# Mutating a minibinder against Pseudomonas ZapA

The starting design was a 78-residue, three-helix minibinder against ZapA, a Pseudomonas cell division protein that acts on FtsZ.

Target sequence: MNSDNAVSVLSFFGRDYALKAPSGKQKLLEESAALLRAHIADIQQKRPAMRSDELLLLAALSVCSAHLEMQEQHRQQLESVEQRLMATRDRIQLQLDLAAG

Starting design: MRSLGETYAALYRSAVESGDRPLVEELERPRDRVRRLRREIVELLRRAGSDPEAAERLHEDKEDLASLADRFLDVLDR

Predicted starting complex, target first:
Amino acid sequence: MNSDNAVSVLSFFGRDYALKAPSGKQKLLEESAALLRAHIADIQQKRPAMRSDELLLLAALSVCSAHLEMQEQHRQQLESVEQRLMATRDRIQLQLDLAAG
Amino acid sequence: MRSLGETYAALYRSAVESGDRPLVEELERPRDRVRRLRREIVELLRRAGSDPEAAERLHEDKEDLASLADRFLDVLDR
Repeated sequence: MNSDNAVSVLSFFGRDYALKAPSGKQKLLEESAALLRAHIADIQQKRPAMRSDELLLLAALSVCSAHLEMQEQHRQQLESVEQRLMATRDRIQLQLDLAAG
Repeated sequence: MRSLGETYAALYRSAVESGDRPLVEELERPRDRVRRLRREIVELLRRAGSDPEAAERLHEDKEDLASLADRFLDVLDR
């Protein structure tokens, strides 16, 4: 019995690329391509005369930058959550101490 | 849109898969502290439970904890 590999056809700059994703990962590959295409479109709208090689480089950097900004934002949110929990614990402990005394 | 806990899980998984041990430890420390704090708060609320004046004063704290659990802590406990 022949086994078919998962193949996605992805279009960039008017060309089609046949890319093989591992089984169960085809949707992720297609979503990744859609994300990259959105970043390309945003740059194209701002700089319509840019060459496609420079455009692709800027889009890749934009995706990497968005990823790193997300990491930093979530690190700051984690720190904020911890600070709020510490304050909540301290308030509850104080109320219990006052009630006992 | 991803919740704070879903984004944490994605970052943690990515750090493990890439073998970035310093980043894994940087993510685990606040996770472990948050888990410990949640357990302490739950215990303190349990101790306060049947005192009407204490229960009234702690109502907002209980709602704050529930809100945080909805956004973050429940993901960490899985």

The binder lay along a helical stretch of ZapA. Its first helix met the target's His74, Gln77 and Leu78. Its second and third helices covered the target's Val81, Leu85, Ile92 and Leu96, and formed salt bridges with Arg75, Glu82, Arg89 and Arg91.

All structures and binding changes here were computed, not measured in the lab. Each mutant was built on and compared with the template, the best design up to that point.

## Arg33Glu and Leu44Ala

Predicted binding deteriorated sharply with Arg33Glu and Leu44Ala, and no reliable pose emerged. On binder helix 2, Arg33 had paired with the target's Glu82, while Leu44 covered its Ile92 and Leu96. Setting acid against acid and shortening a hydrophobic side chain could each have hurt.

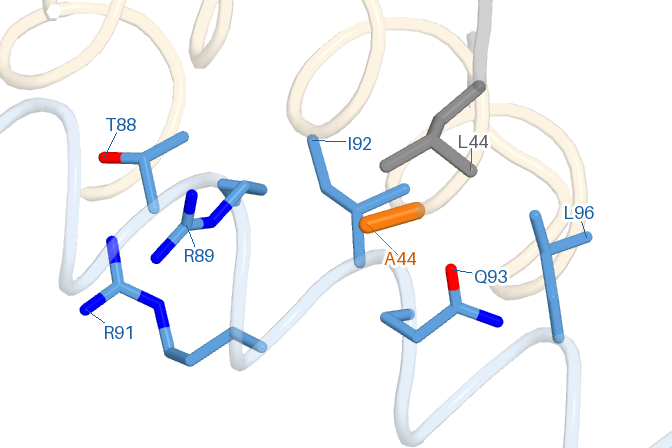
Leu44Ala near ZapA's Ile92 and Leu96, with the old side chain gray, the new one orange and target residues blue. The close-ups each come from a single predicted structure, whose polar contacts are dashed; only those that persist from model to model count as bonds in the text.

## Thr7His, Leu37Phe and Leu68Tyr

For Thr7His, Leu37Phe and Leu68Tyr, the prediction was a large loss of affinity, with placement uncertain. Thr7 had touched ZapA's His74, while Leu37 and Leu68 met its Leu85 from different helices. The rigid rings may have crowded that shared patch.

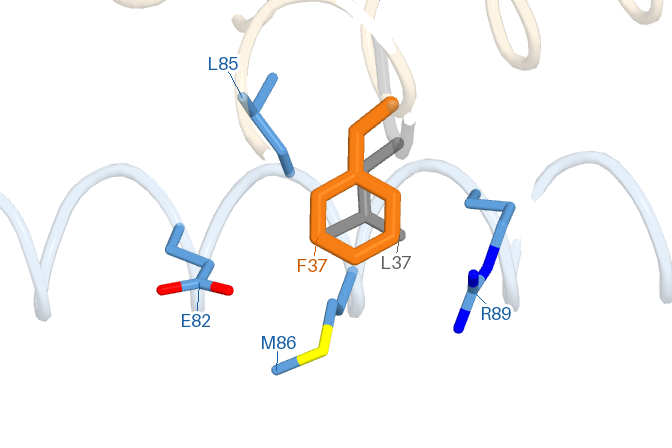
Leu37Phe beside ZapA's Glu82, Leu85, Met86 and Arg89.

## Thr7Val and Leu37Tyr

The Thr7Val, Leu37Tyr mutant was expected to bind far more loosely, and its pose was unresolved. Valine nearly matches threonine in shape, so suspicion fell on the ring replacing Leu37 against ZapA's Leu85, Met86 and Arg89. Losing Thr7's hydroxyl could also have mattered.

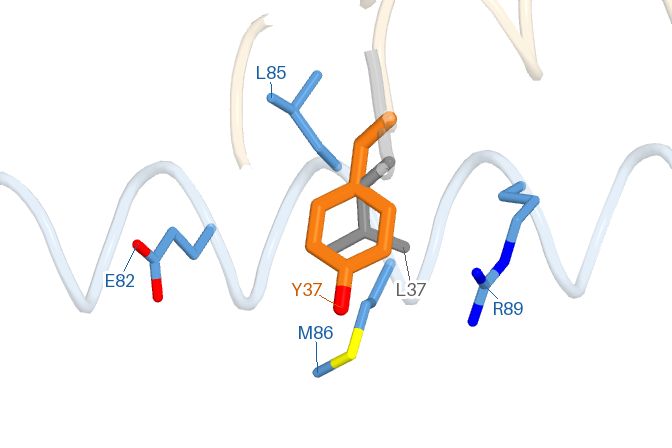
Leu37Tyr with ZapA's Leu85, Met86 and Arg89.

## Thr7Leu, Leu11Thr and Val34Met

Modelled binding fell steeply with Thr7Leu, Leu11Thr and Val34Met, leaving no dependable pose. The first two mutations reshaped the helix 1 surface facing the target's His74. The third put a long, flexible side chain where compact Val34 had met the target's Glu82 and Leu85, possibly overfilling the space.

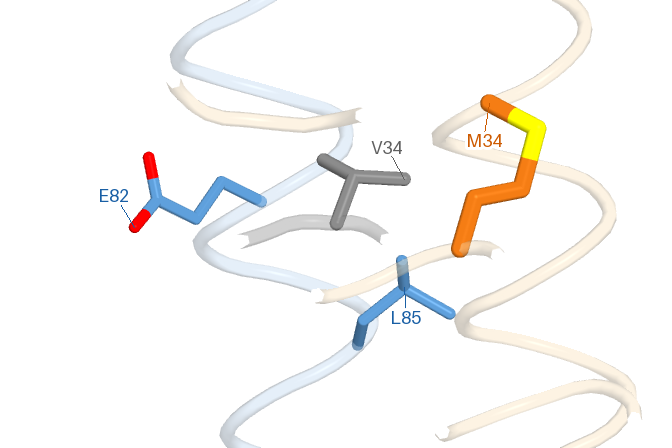
Val34Met next to ZapA's Glu82 and Leu85.

## Glu40Phe, Leu44Lys and Arg47Phe

Glu40Phe, Leu44Lys and Arg47Phe brought a large predicted loss of affinity and no trustworthy placement. Phenylalanine could not replace Glu40's salt bridge to ZapA's Arg89, and lysine brought charge to where Leu44 had covered ZapA's Ile92 and Leu96. Arg47 had held no stable contact.

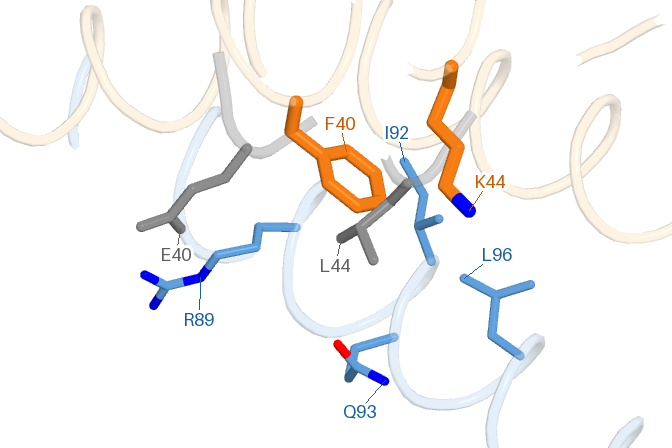
Leu44Lys and Glu40Phe near ZapA's Arg89, Ile92 and Leu96.

## Leu23Tyr, Ser50Arg and Ala69Val

With Leu23Tyr, Ser50Arg and Ala69Val, the binder was predicted to hold ZapA more tightly. On helix 2, Tyr23 reached the target's Gln71, which leucine had not engaged. Positions 50 and 69 made no lasting contact before or after, and the binder's Glu26 lost its salt bridge to Arg75.

Tyrosine's longer reach was a plausible explanation, though it was not tested alone. This mutant became the template.

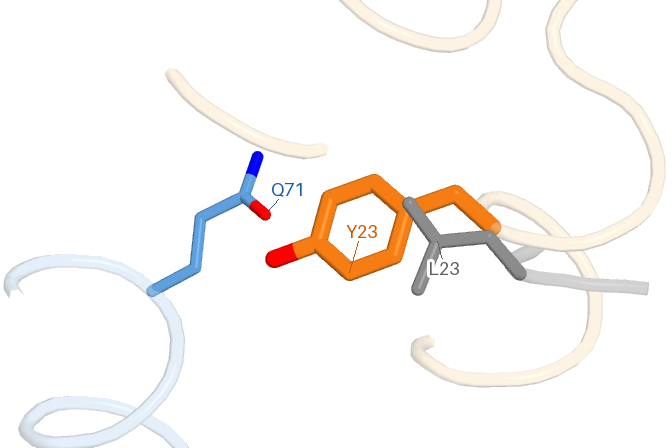
Leu23Tyr and ZapA's Gln71.

## Ala55Asp and Leu68Glu

Computed binding deteriorated greatly with Ala55Asp and Leu68Glu, both on helix 3, and the pose was uncertain. Ala55 had made no regular contact, whereas Leu68 had lain against the target's Val81, Arg84 and Leu85 in the starting design. A carboxylate probably suited that largely nonpolar patch poorly, despite the arginine.

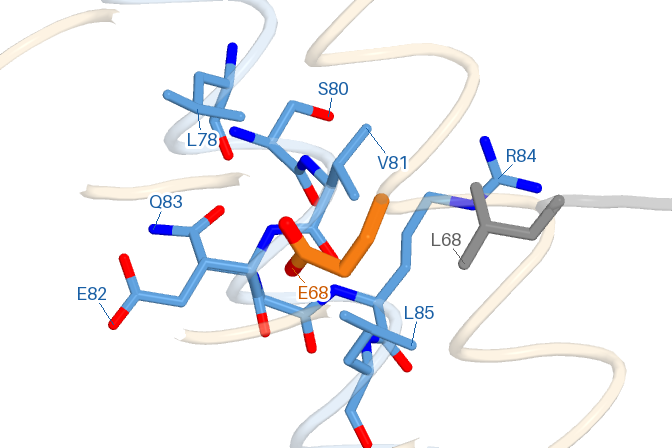
Leu68Glu beside ZapA's Val81, Arg84 and Leu85.

## Arg33Val, Ile41Met and Leu73Glu

The predicted outcome of Arg33Val, Ile41Met and Leu73Glu was a severe loss of affinity, without a credible pose. Valine removed the charge that paired with ZapA's Glu82. Methionine replaced a branched side chain seated against ZapA's Leu85, Thr88 and Arg89, and glutamate added charge where Leu73 had grazed that same Leu85. Any of these could have contributed.

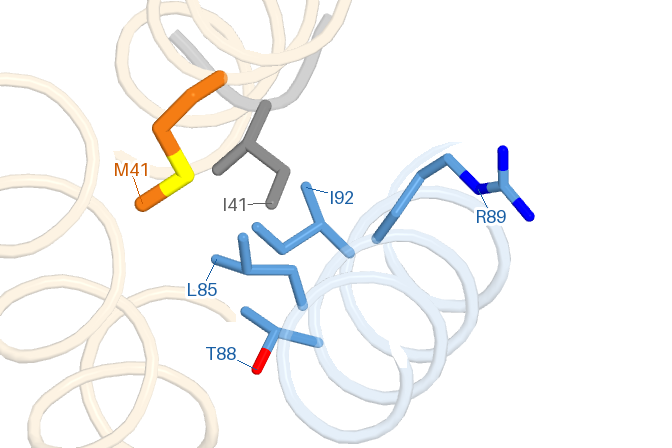
Ile41Met among ZapA's Leu85, Thr88, Arg89 and Ile92.

## Ile41Leu and Phe72Trp

The Ile41Leu, Phe72Trp mutant was modelled as binding more loosely. Leu41 kept isoleucine's partners, the target's Leu85, Thr88 and Arg89. On helix 3, Trp72 retained the target's Val81 and added Leu78. These contacts did not explain the decline.

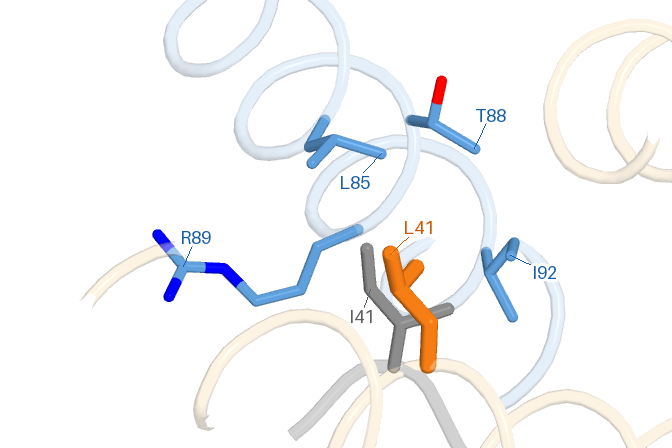
Ile41Leu with ZapA's Leu85, Thr88 and Arg89.

## Glu26Leu, Ala48Ile and Asp61Glu

Predicted binding worsened drastically with Glu26Leu, Ala48Ile and Asp61Glu, and the binder could not be placed reliably. Glu26 had only brushed ZapA's Arg75, but Ala48 sat against its Leu96 and Asp61 paired with its Arg91. Isoleucine may have been too bulky, or glutamate too long to preserve the salt bridge's geometry.

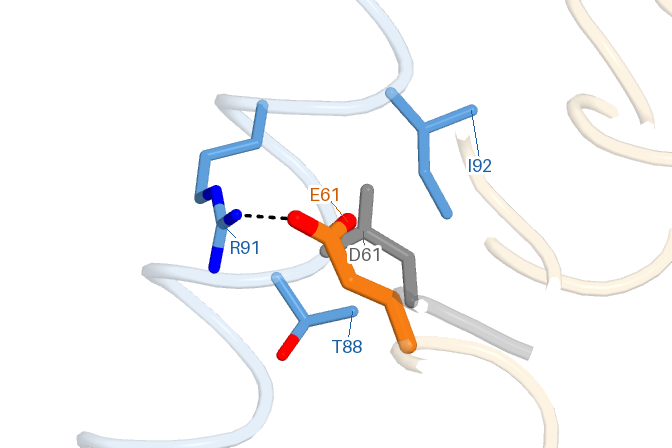
Asp61Glu near ZapA's Thr88, Arg91 and Ile92.

## Leu11Arg, Glu26Ala and Asp51Asn

Leu11Arg, Glu26Ala and Asp51Asn gave a predicted loss of affinity. Arg11 kept leucine's contacts with the target's Met70 and His74 and added a hydrogen bond to His74. Ala26 gave up a faint contact with the target's Arg75, while loop residue 51 still skimmed its Ala99.

Elsewhere, the binder's Tyr8 left His74 and its Leu68 left Val81. That lost packing may have outweighed the new hydrogen bond.

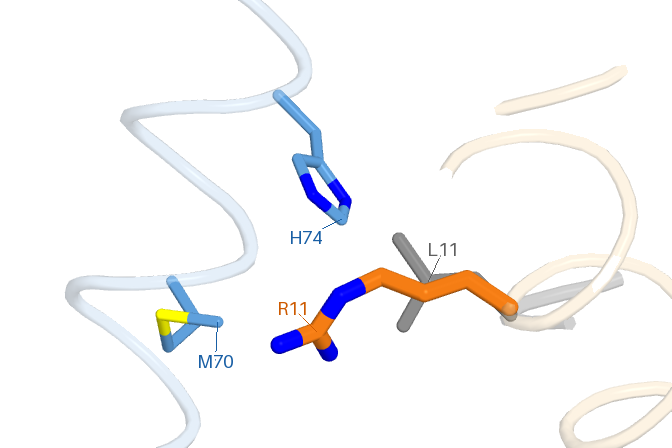
Leu11Arg beside ZapA's Met70 and His74.

## Val34Ile, Ala54Val and Ala55Asp

Val34Ile, Ala54Val and Ala55Asp were expected to tighten binding. Ile34 kept ZapA's Glu82 and Leu85 and also reached its Val81. Val54 lightly touched ZapA's Gln95, Leu96 and Ala99, Asp55 made no stable contact, and the binder's Glu40 now lay against its salt-bridge partner Arg89.

Isoleucine's extra carbon may have filled a gap while keeping valine's branching. Ala55Asp's presence here also pointed to Leu68Glu as the likelier problem in their earlier pairing. All three mutations entered the template.

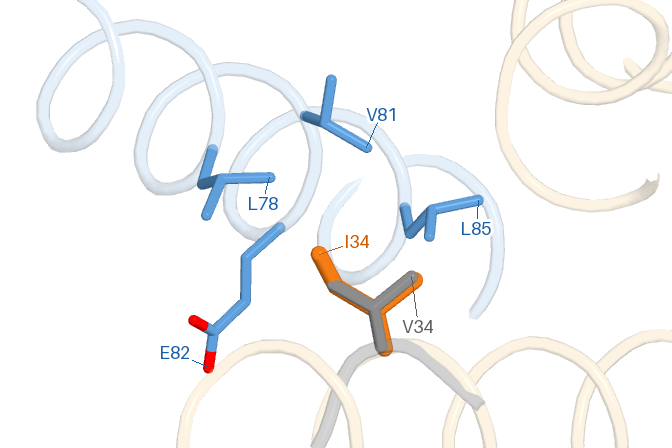
Val34Ile with ZapA's Val81, Glu82 and Leu85.

## Tyr23Gln, Ile34Val and Leu65Phe

Modelled binding deteriorated with Tyr23Gln, Ile34Val and Leu65Phe. Gln23 only grazed the target's Gln71, and Val34 traded the target's Val81 for Leu78. Phe65 met the target's Leu85 more fully than leucine had.

The binder's Leu11 gained Gln71 and its Glu17 paired with ZapA's Lys25, but its Tyr8 lost Leu78. The result was consistent with Tyr23 and Ile34 being useful, without isolating either.

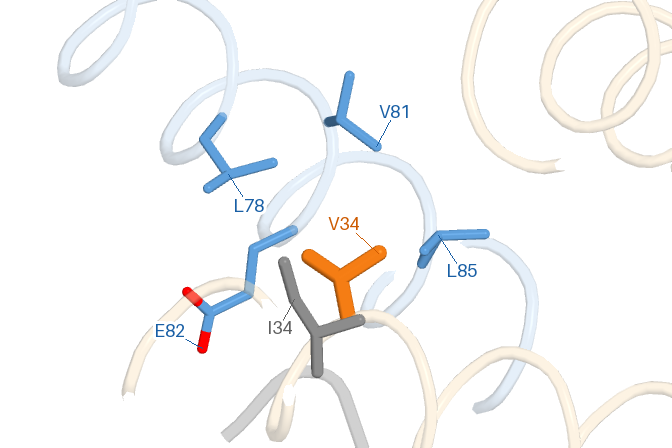
Ile34Val near ZapA's Leu78, Val81, Glu82 and Leu85.

## Leu4Gln, Gly5Ala and Leu44Lys

For Leu4Gln, Gly5Ala and Leu44Lys, the computed outcome was lower affinity. On helix 1, Gln4 kept ZapA's Gln77 but lost its His74 and Leu78, and position 5 stayed out of steady contact. Lys44 retained ZapA's Leu96, met Arg89 and hydrogen-bonded to Gln93, but left Ile92. Polar side chains apparently made poor substitutes for leucine's hydrophobic cover.

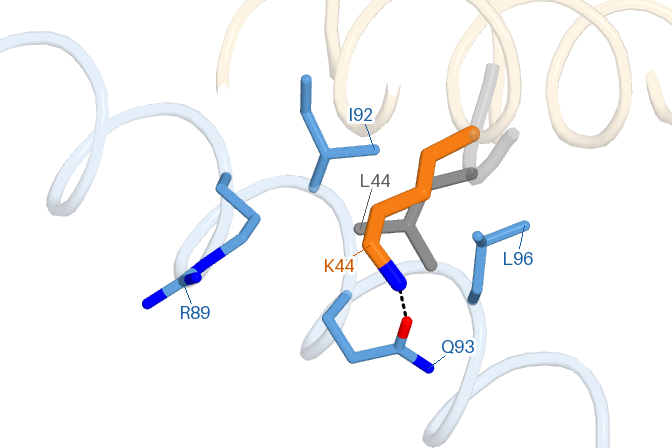
Leu44Lys among ZapA's Arg89, Ile92, Gln93 and Leu96.

## Arg33Glu, Leu37Ser and Ala48Glu

The Arg33Glu, Leu37Ser, Ala48Glu mutant was predicted to bind much more loosely, and its pose shifted. Glu33 lost the salt bridge to the target's Glu82, Ser37 kept Leu85 but lost Met86 and Arg89, and Glu48 lost a light touch on Leu96.

The binder's Leu4 also left ZapA's His74 and Gln77, and its Glu40 stopped packing against Arg89. Charge repulsion and a hollow at position 37 may have unseated the binder.

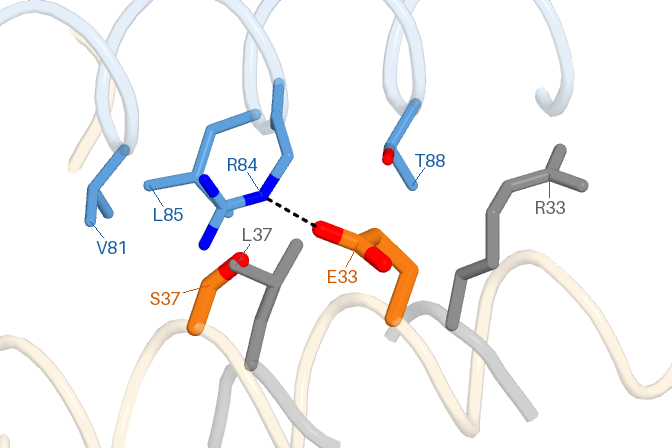
Leu37Ser and Arg33Glu with ZapA's Val81, Arg84, Leu85 and Thr88.

## Leu11His and Pro30Ala

Predicted binding improved with Leu11His and Pro30Ala. His11 kept the target's His74 and exchanged Met70 for Gln71, polar neighbors that may suit an imidazole ring. Pro30 had rested on the target's Leu78, whereas Ala30 only brushed Leu78 and Glu82. Removing proline may nevertheless have let helix 2 settle more regularly.

The binder's Glu26 regained its salt bridge to Arg75, its Leu37 gained Glu82, and its Leu4 traded His74 for Val81. Both mutations were kept, their separate effects unknown.

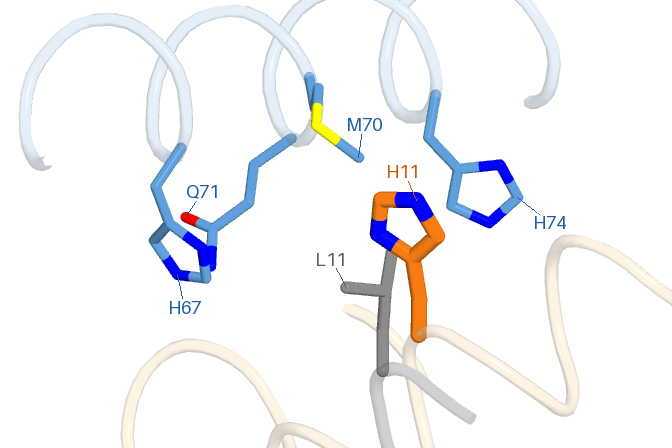
Leu11His beside ZapA's Met70, Gln71 and His74.

## The resulting design

This last mutant was the best overall, with a confidently modelled interface and far better predicted binding than the start. It carried Leu11His, Leu23Tyr, Pro30Ala, Val34Ile, Ser50Arg, Ala54Val, Ala55Asp and Ala69Val.

Final design: MRSLGETYAAHYRSAVESGDRPYVEELERARDRIRRLRREIVELLRRAGRDPEVDERLHEDKEDLASLVDRFLDVLDR

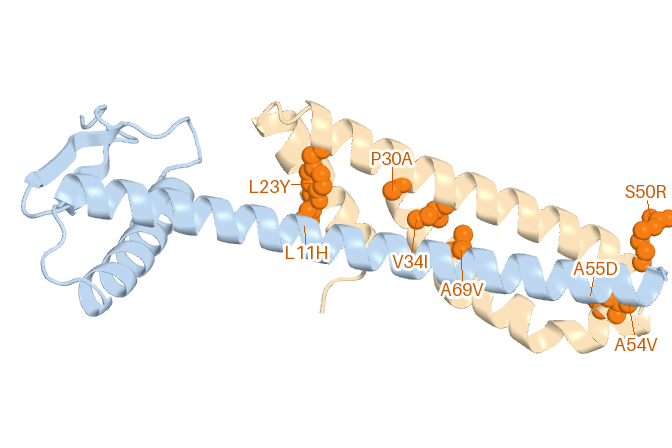
The final complex, with ZapA pale blue, the binder pale orange and side chains that differ from the start as orange spheres.

## What ZapA wants from a binder

The predictions favored branched aliphatic side chains along the target's stripe from Val81 to Leu96: the binder's Ile34, Leu37, Ile41 and Leu44, supported by Leu45, Leu58 and Leu68. Nearer the target's Gln71, His74 and Leu78, they favored the binder's Leu4, Thr7, His11, Tyr23 and Phe72, with alanine at position 30.

Complementary charges lined this core. The binder's Arg33 faced ZapA's Glu82, while its Glu26, Glu40 and Asp61 faced Arg75, Arg89 and Arg91, respectively.

Mutants fared worse in the predictions when they carried rings or serine at binder position 37, alanine or lysine at 44, tyrosine or glutamate at 68, larger residues at 48, or no positive charge at 33. Because mutations always came in groups, these preferences remain inferences, but they favor keeping the leucine-rich core and its salt bridges while refining the packing around them.